The target was a Kazal-like domain-containing protein from the sea anemone Nematostella vectensis, and the sequence used may be just one domain of it. The site was a loop rich in serine and proline, together with a neighboring helix, and the binder was a nanobody.

Target sequence: MPITDSSSNSPCATKVCTSPPHSVCKPVGGVPKCVCPSSCPSFRAVKCGSDGVLYDNQCKMEQAACVKNMTITETPRKSCTG

Starting nanobody: QVQLQESGGGLVQAGGSLRLSCAASGRTISTDFLGWYRQAPGKERELVATITREGGAYYADSVRGRFTIARDNAKNTVYLQMNSLNPEDTAVYYCNAERGGRDYYTSEHYWGQGTQVTVSS

Predicted starting complex, target first:
């Protein structure tokens, strides 16, 4: 039987993910790994990131920060028109 | 298919609190994004709060710090704790479960019937 989730006696029970930003622990082959969120809710509440990118919502901005392994903070919308 | 049923709405004085509940049946919602939306008369339905399957919560600016979304996967239920209510919070509140998709239009959305919240001054 494969080990299938982190909600019980999984390898992630004691793992705290601090890098990349916004990463979550997921068992990969039975080993705790910090992975980026694979999906976000679809609501639209546009955020301008400090990287100059418009994101559909804060979850998407945090996902991007994780994937890029960088801090992205909200900035005024005008910073993203450019 | 999932059926969503809200409860906990009602009439409350400004400054008061209410707790909304939304019970799901027909399937488990443990892998869904869950949310609360509201619609006041003559206005478009707007996001109030949403929560990921991992428990990350996102709030509309107008409710941040006053409302708290929580999920209880064991009870197949999502909650909205509403504190410091004001008359502008008056609306029908709808529970939402969102499954799949890359954007709003490709995701499956399931809605409850709504529960009225009325905040009097």
């Amino acid at each position: 039987m494969p080990i299938t989730d982190s909600s019980s006696n999984s390898p992630c029970a004691t793992k705290v993910c601090t890098s990349p930003p916004h990463s979550v622990c997921k068992p990969v082959g039975g080993v705790p790994k910090c992975v980026c969120p694979s999906s976000c809710p679809s609501f639209r509440a546009v955020k301008c990131g400090s990287d100059g990118v418009l994101y559909d919502n804060q979850c998407k901005m945090e996902q991007a920060a994780c994937v890029k392994n960088m801090t992205i903070t909200e900035t005024p919308r005008k910073s993203c028109t450019g | 298919q999932v059926q969503l049923q809200e409860s906990g709405g009602g009439l409350v004085q400004a400054g008061g609190s209410l707790r909304l509940s939304c019970a799901a049946s027909g399937r488990t919602i443990s892998t869904d994004f869950l949310g609360w939306y509201r619609q006041a008369p003559g206005k478009e339905r707007e996001l109030v709060a949403t929560i990921t399957r991992e428990g990350g919560a996102y709030y509309a600016d107008s409710v941040r710090g006053r409302f708290t979304i929580a999920r209880d996967n064991a009870k197949n239920t999502v909650y909205l704790q509403m504190n410091s209510l004001n008359p502008e919070d008056t609306a029908v509140y709808y529970c939402n479960a969102e499954r799949g998709g890359r954007d709003y239009y490709t995701s499956e959305h399931y809605w409850g019937q709504g529960t009225q919240v009325t905040v009097s001054s």

All structures and binding outcomes here were computed, not measured. Residues are numbered sequentially along each chain, not by an antibody scheme.

At the start, the nanobody's Phe33, in CDR1, lay against the target loop at Ser39, Cys40 and Pro41. Framework residue Leu47 touched target Phe43, and Thr50 in CDR2 touched both Pro41 and Phe43. Also in CDR2, Tyr58 reached the target's helix, while Glu98 in CDR3 hydrogen-bonded to target Ser42. Each round changed the parent sequence, meaning the best design so far, and was judged against it.

## Round 1: Tyr58 to Leu, Tyr104 to Phe

Changing Tyr58 to Leu and Tyr104 to Phe pushed predicted binding sharply downward. Binder Tyr58 had rested against target Phe43, Gln58, Cys59 and Glu62 and hydrogen-bonded to Glu62, whereas Tyr104 in CDR3 only grazed target Ser42. The variant could not be placed reliably on the target. Losing the ring and hydroxyl at 58 seemed the likelier cause, though the two changes were not separated.

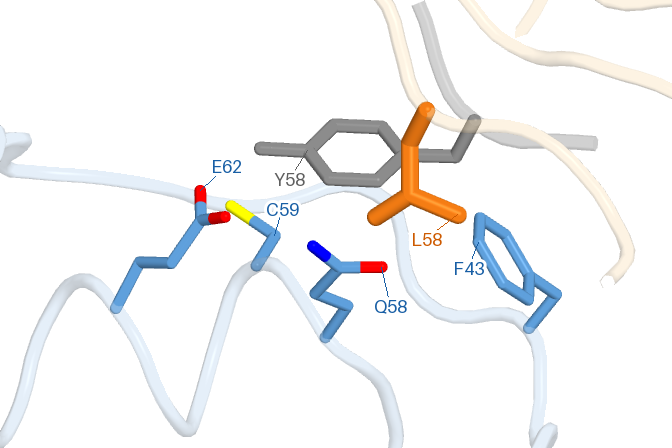
Tyr58 to Leu, with the old side chain in gray, the new one in orange, and target Phe43, Gln58, Cys59 and Glu62 in blue. The close-ups each come from a single predicted structure, whose polar contacts are dashed; a bond that most other predictions lack is treated as absent in the text.

## Round 2: Phe33 to Arg

With Phe33 to Arg installed, the nanobody was predicted to be a far inferior binder. No dependable bound arrangement emerged. Phenylalanine had offered a flat, nonpolar face to target Ser39, Cys40 and Pro41, and a flexible, charged chain was probably a poor substitute along that uncharged stretch.

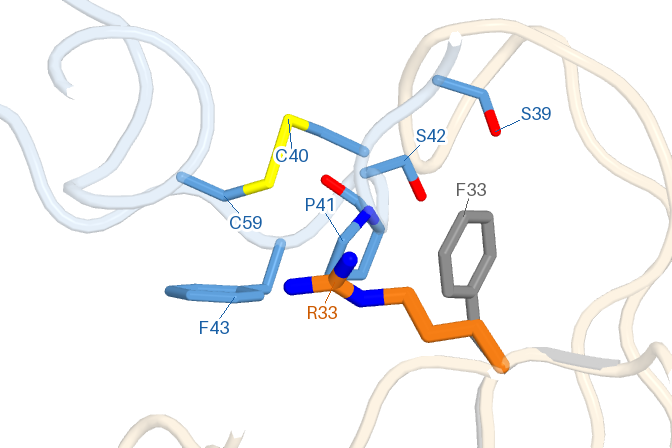
Phe33 to Arg, with the variant laid onto the earlier design's pose, near target Ser39 through Phe43 and Cys59.

## Round 3: Glu54 to Trp, Gly55 to Tyr

When Glu54 to Trp and Gly55 to Tyr went ahead, the parent sequence was outperformed in predicted binding. Neither CDR2 position had kept a consistent hold on the target before. Now Trp54 lay against target Lys26 and Pro27, while Tyr55 met Val24 and Pro37 and hydrogen-bonded to the backbone of Ser39. The nanobody also shifted, and its Asp61 gained a salt bridge with target Lys47.

The large rings probably helped by covering surface that had gone unused, though neither could be credited alone. Both were carried forward.

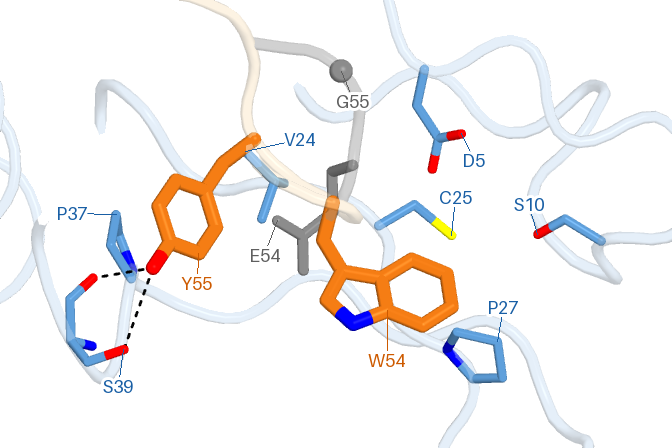
Glu54 to Trp and Gly55 to Tyr, with the old binder laid onto the new pose, near target residues including Val24, Pro27, Pro37 and Ser39.

## Round 4: Tyr58 to His

Tyr58 to His was assessed, and the modelled binder fell far short of the parent sequence. Tyrosine had touched target Phe43, Gln58 and Cys59 and hydrogen-bonded to Glu62, but the histidine variant found no convincing placement. Histidine is aromatic and can donate a hydrogen bond, yet it may have been too short and polar to do both jobs here.

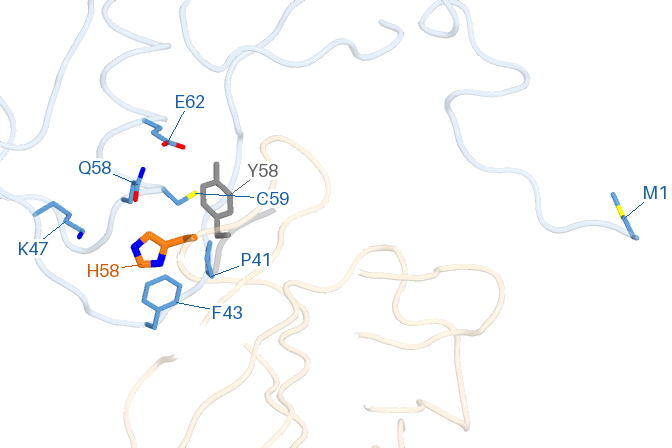
Tyr58 to His among target residues including Phe43, Gln58, Cys59 and Glu62.

## Round 5: Thr50 to Val

Thr50 to Val moved predicted binding upward. This CDR2 position touched target Pro41 and Phe43 both before and after. Valine has nearly threonine's shape, with a methyl in place of the hydroxyl, which plausibly suited those nonpolar rings better. The pose shifted as well: binder Thr52 came to rest on target Pro41, and binder Tyr55 lost its hydrogen bond to the backbone of target Ser39. Val50 joined the parent sequence.

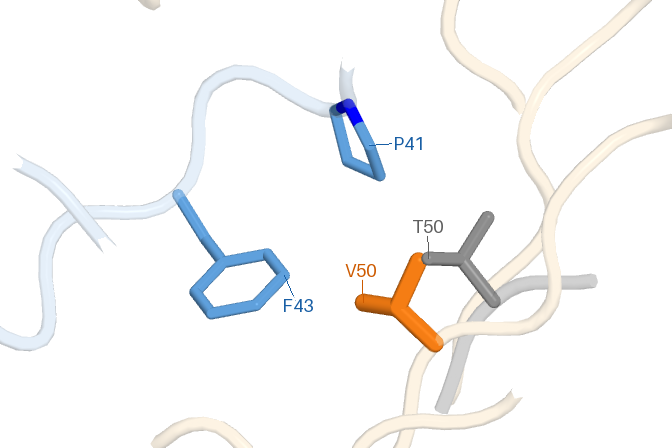
Thr50 to Val beside target Pro41 and Phe43.

## Round 6: Phe33 to Leu

With Phe33 to Leu in place, the design was expected to be a much poorer binder. Where phenylalanine had covered target Ser39, Cys40 and Pro41, leucine gave no trustworthy complex to inspect. Since leucine is also hydrophobic, the result suggested that the ring's size or flatness mattered too.

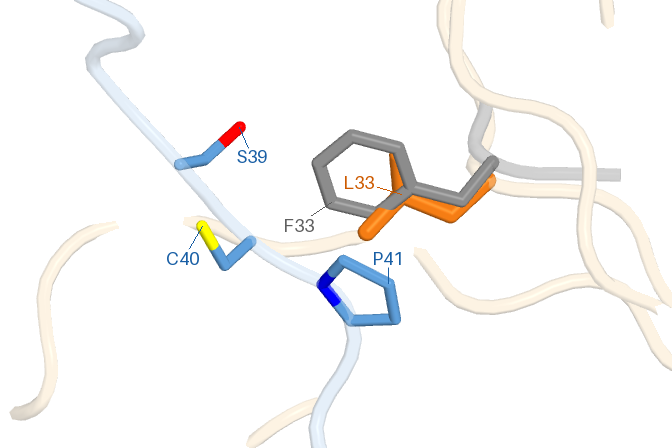
Phe33 to Leu beside target Ser39, Cys40 and Pro41.

## Round 7: Gly56 to Val

Once Gly56 to Val was made, the parent sequence was overtaken in computed binding. The CDR2 glycine had made no lasting contact, and valine only brushed target Val24, which hardly explained the gain. Replacing a flexible glycine may have steadied the loop carrying Trp54 and Tyr55. Val56 was kept.

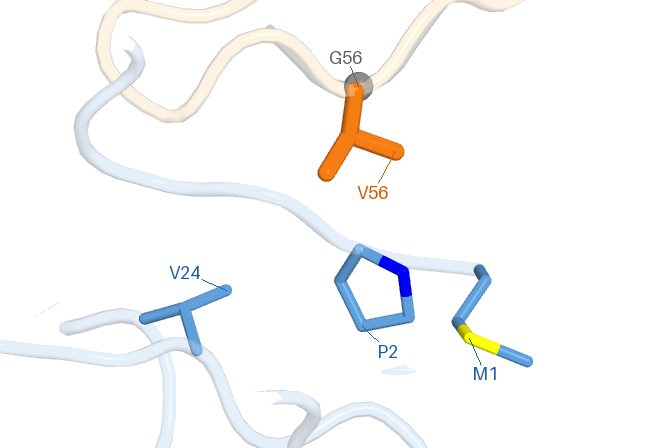
Gly56 to Val with target Met1, Pro2 and Val24.

## Round 8: Phe33 to Leu, Glu98 to Gln

Assessed together, Phe33 to Leu and Glu98 to Gln gave a binder predicted to badly underperform the parent sequence. Phe33 had covered target Ser39 through Pro41, while Glu98 had touched Pro41 and hydrogen-bonded to the backbone and side chain of Ser42. The variant's position on the target was uncertain. Because Leu33 alone had already been very damaging, this round said little about glutamine.

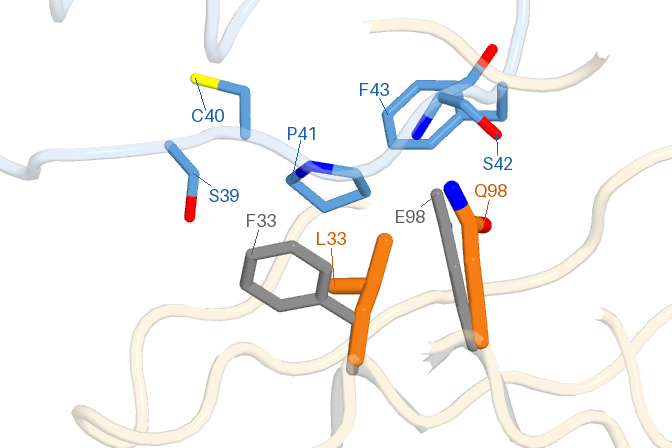
Phe33 to Leu and Glu98 to Gln, with the variant laid onto the earlier design's pose, beside target Ser39 through Phe43.

## Round 9: Trp54 to Tyr

Basically, Trp54 to Tyr left predicted binding where it was. By this stage Trp54 had settled against target Val24, Pro37 and Ser39, and tyrosine retained only Val24. Binder Thr52 also came off target Pro41, and binder Arg53 lost a hydrogen bond to target Ser39. A smaller aromatic ring was apparently sufficient despite those losses, but the parent sequence kept Trp54.

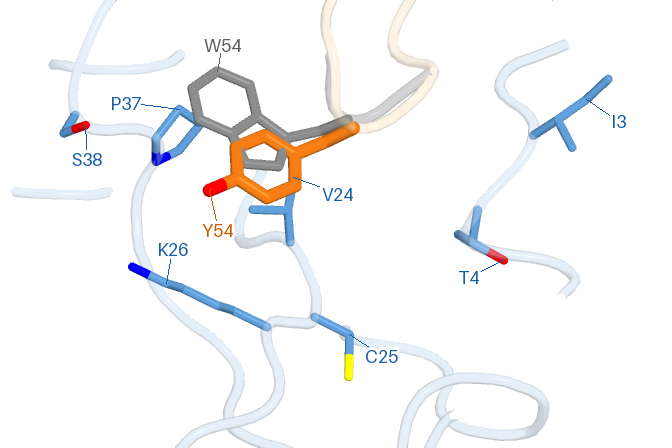
Trp54 to Tyr near target residues including Val24, Lys26 and Pro37.

## Round 10: Gly101 to Asp

With Gly101 to Asp installed, the nanobody was modelled as a roughly equivalent binder. Neither residue at this CDR3 position made persistent contact with the target, so the added negative charge seemed to have no partner. Gly101 stayed.

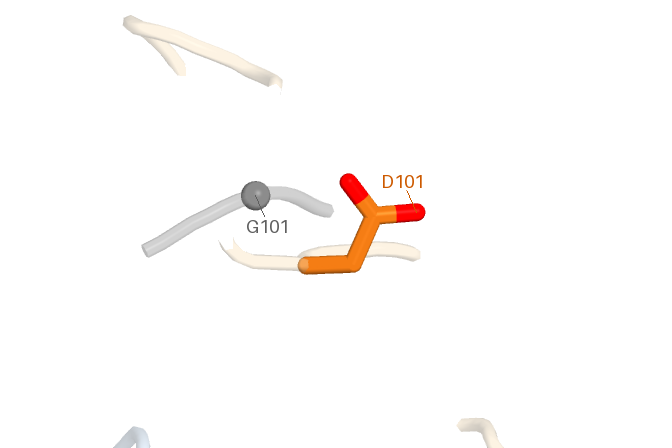
Gly101 to Asp, with no target residue close enough to draw.

## Round 11: Tyr55 to Ser, Glu98 to Trp

When Tyr55 to Ser and Glu98 to Trp went ahead, the parent sequence remained by far the better predicted binder. In the parent, Tyr55 now leaned on target Ile3, and Glu98 held target Ser42 through hydrogen bonds. The variant had no well-defined binding mode. Serine removed a ring, and tryptophan put bulk where a hydrogen-bond acceptor had been, so either could have done the harm.

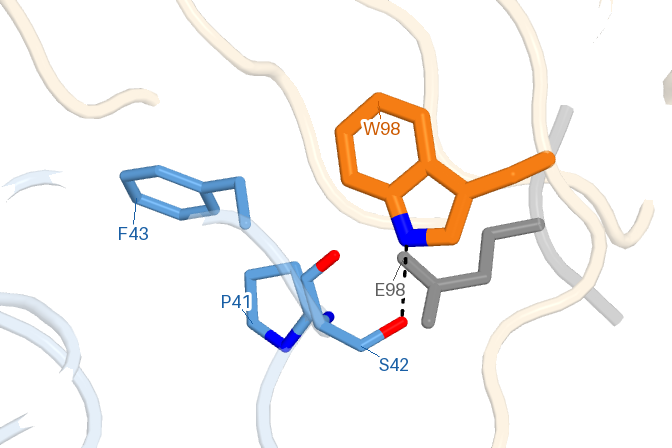
Glu98 to Trp beside target Pro41, Ser42 and Phe43.

## Round 12: Tyr58 to Trp

Tyr58 to Trp was evaluated, and the design trailed the parent sequence by a wide margin in predicted binding. Tryptophan still touched target Gln58 and Cys59 and hydrogen-bonded to Glu62, but it traded close packing against Phe43 and Glu62 for Pro41.

The nanobody shifted, gaining a salt bridge from its Asp61 to target Lys47. Meanwhile its Thr52, Arg53 and Trp54 lost their respective contacts with target Pro41, Ser39 and Val24. The bigger ring probably fitted only by displacing the rest of CDR2.

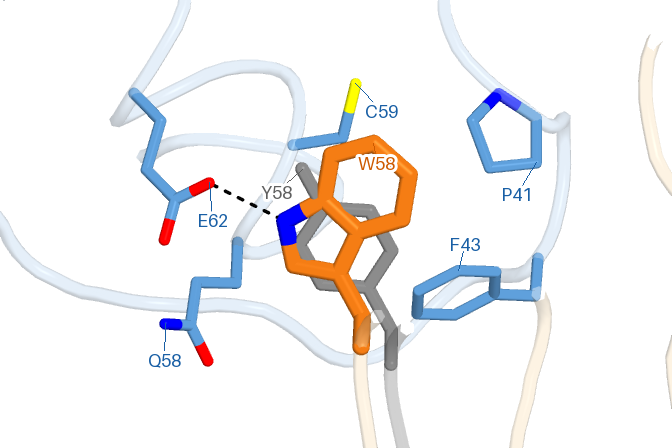
Tyr58 to Trp with target Pro41, Phe43, Gln58, Cys59 and Glu62.

## Round 13: Trp54 to Ile, Glu98 to Ser

Trp54 to Ile and Glu98 to Ser together drove computed binding steeply downward, and no reliable complex emerged. Isoleucine lacked the broad ring that had covered target Val24, Pro37 and Ser39, while serine was probably too short to reproduce glutamate's hydrogen bonds to target Ser42. The share owed to each change was unresolved.

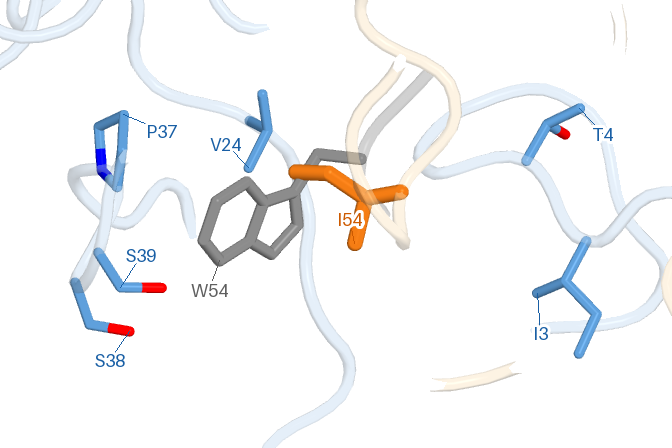
Trp54 to Ile near target residues including Val24, Pro37 and Ser39.

## Round 14: Gly101 to Lys

With Gly101 to Lys in place, the design was expected to bind about as well as the parent sequence. Lysine, like glycine, formed no stable contact with the target. Opposite charges had now given the same result, suggesting that this position lay outside the working interface. Glycine was again retained.

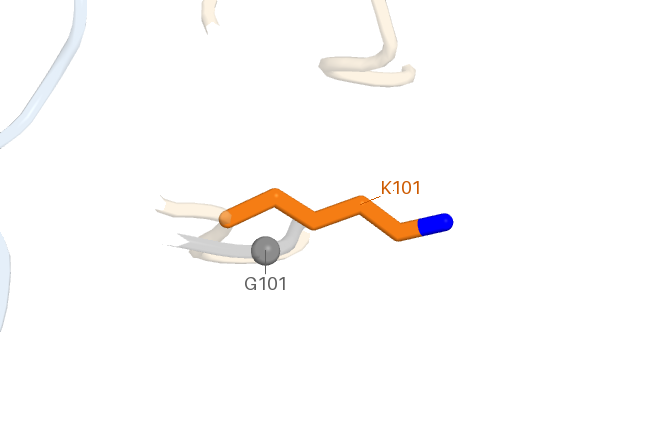
Gly101 to Lys, with no target residue near enough to be shown.

## Round 15: Glu98 to Gln

When Glu98 to Gln went ahead alone, the parent sequence was still predicted to be the better binder. Glutamine stayed against target Pro41 and Ser42 and kept the hydrogen bond to the Ser42 backbone, but lost the one to its side chain. A carboxylate accepts hydrogen bonds at both oxygens, whereas an amide replaces one with a donor group, which likely matched this serine less well.

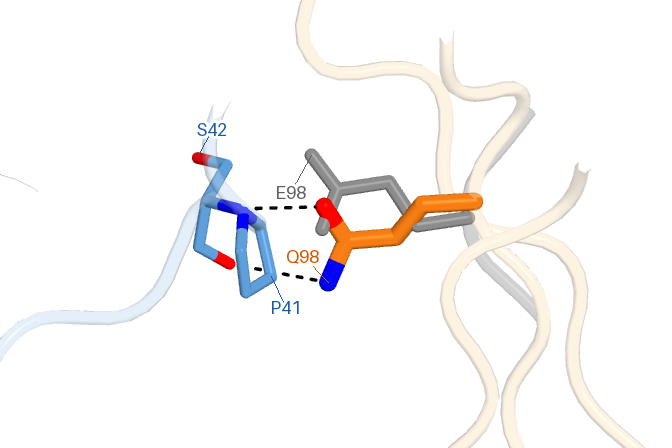
Glu98 to Gln beside target Pro41 and Ser42.

## Round 16: Val50 to Ile, Trp54 to Asp

Val50 to Ile and Trp54 to Asp were assessed as a pair, and the modelled binder underperformed the parent sequence. Ile50 touched target Pro41 and Phe43, as valine had. Asp54 kept target Val24 and formed a salt bridge with Lys26, but gave up Pro37 and Ser39. The charge pair may not have repaid the loss of the ring, although isoleucine's extra bulk could also have contributed.

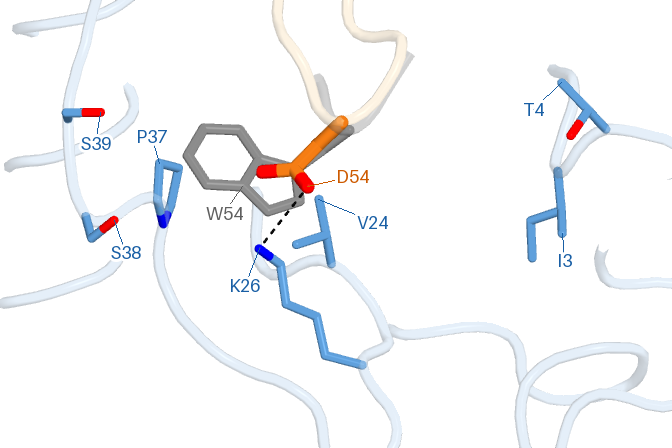
Trp54 to Asp near target residues including Val24, Lys26, Pro37 and Ser39.

## Round 17: Phe33 to Asn, Ala57 to Pro

Phe33 to Asn with Ala57 to Pro sent predicted binding downward. Asn33 held on to target Pro41 but no longer reached Ser39 or Cys40, and binder Arg53 lost its hydrogen bond to target Ser39. Position 57, in CDR2, had no regular target partner as either residue. Reduced coverage at 33 fitted the earlier results there, but an effect of proline on the backbone could not be excluded.

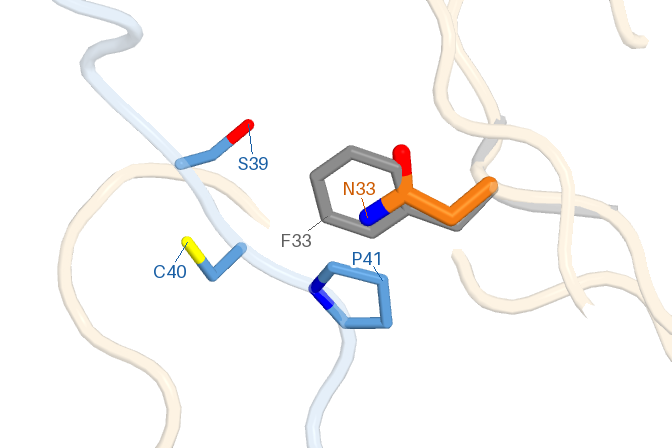
Phe33 to Asn beside target Ser39, Cys40 and Pro41.

## Round 18: Trp54 to Asn

With Trp54 to Asn installed, the nanobody was predicted to be an inferior binder. Asparagine touched target Val24 without reaching Pro37 or Ser39, and binder Thr52 slipped off target Pro41. Tyrosine had lost those same contacts at no clear cost, so contacts alone did not explain the drop. An aromatic face may have covered Val24 better than a small polar amide could.

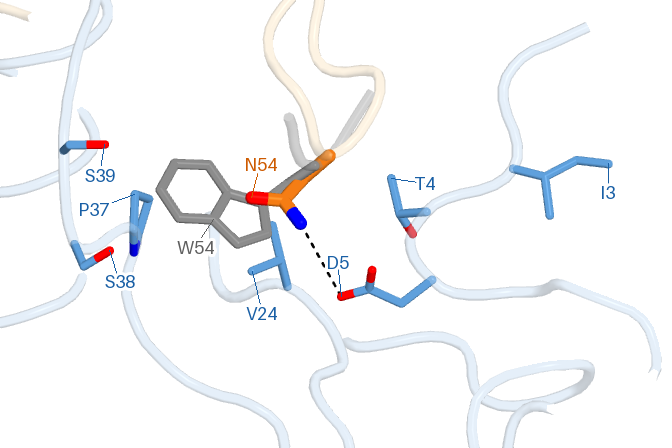
Trp54 to Asn near target residues including Val24, Pro37 and Ser39.

## The final design and what the target favored

The best design was the one from round 7, carrying Thr50 to Val, Glu54 to Trp, Gly55 to Tyr and Gly56 to Val, all in CDR2. It was predicted to bind far better than the starting nanobody, and its interface was modelled with confidence.

Final nanobody: QVQLQESGGGLVQAGGSLRLSCAASGRTISTDFLGWYRQAPGKERELVAVITRWYVAYYADSVRGRFTIARDNAKNTVYLQMNSLNPEDTAVYYCNAERGGRDYYTSEHYWGQGTQVTVSS

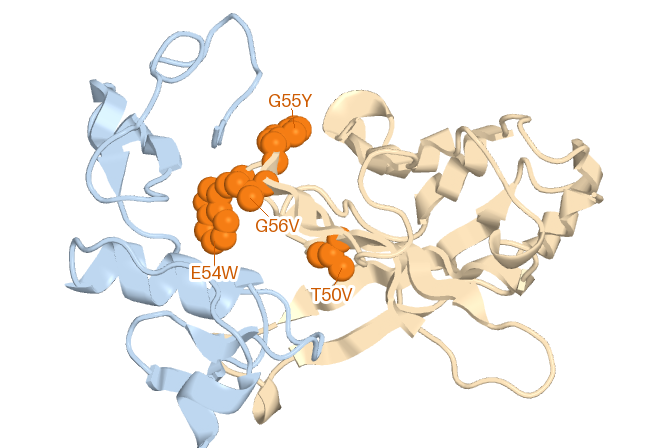
The whole final complex, with the target in pale blue, the binder in pale orange, and the side chains that differ from the start as orange spheres.

The predictions favored a binder that gripped the target's Ser39 to Phe43 loop and the neighboring helix through positions 33, 58 and 98. That meant phenylalanine at 33 to lie along the loop, tyrosine at 58 to span target Phe43 and Glu62, and glutamate at 98 to hydrogen-bond with target Ser42. In support, binder Leu47, Thr52 and Tyr104 touched target Phe43, Pro41 and Ser42 respectively, while binder Arg53 and His109 hydrogen-bonded to target Ser39 and Ser42.

Around that core, the predictions favored a more hydrophobic CDR2: valine at 50 against target Pro41 and Phe43, tryptophan or tyrosine at 54 over target Val24, and valine at 56. Binder Tyr55, against target Ile3, belonged to this set but was never tested alone.

They argued against smaller or nonaromatic residues at 33, either shrinking or enlarging the side chain at 58, a small polar residue at 54, and even the conservative swap to glutamine at 98. Adding either charge at 101, away from the target, brought no predicted benefit.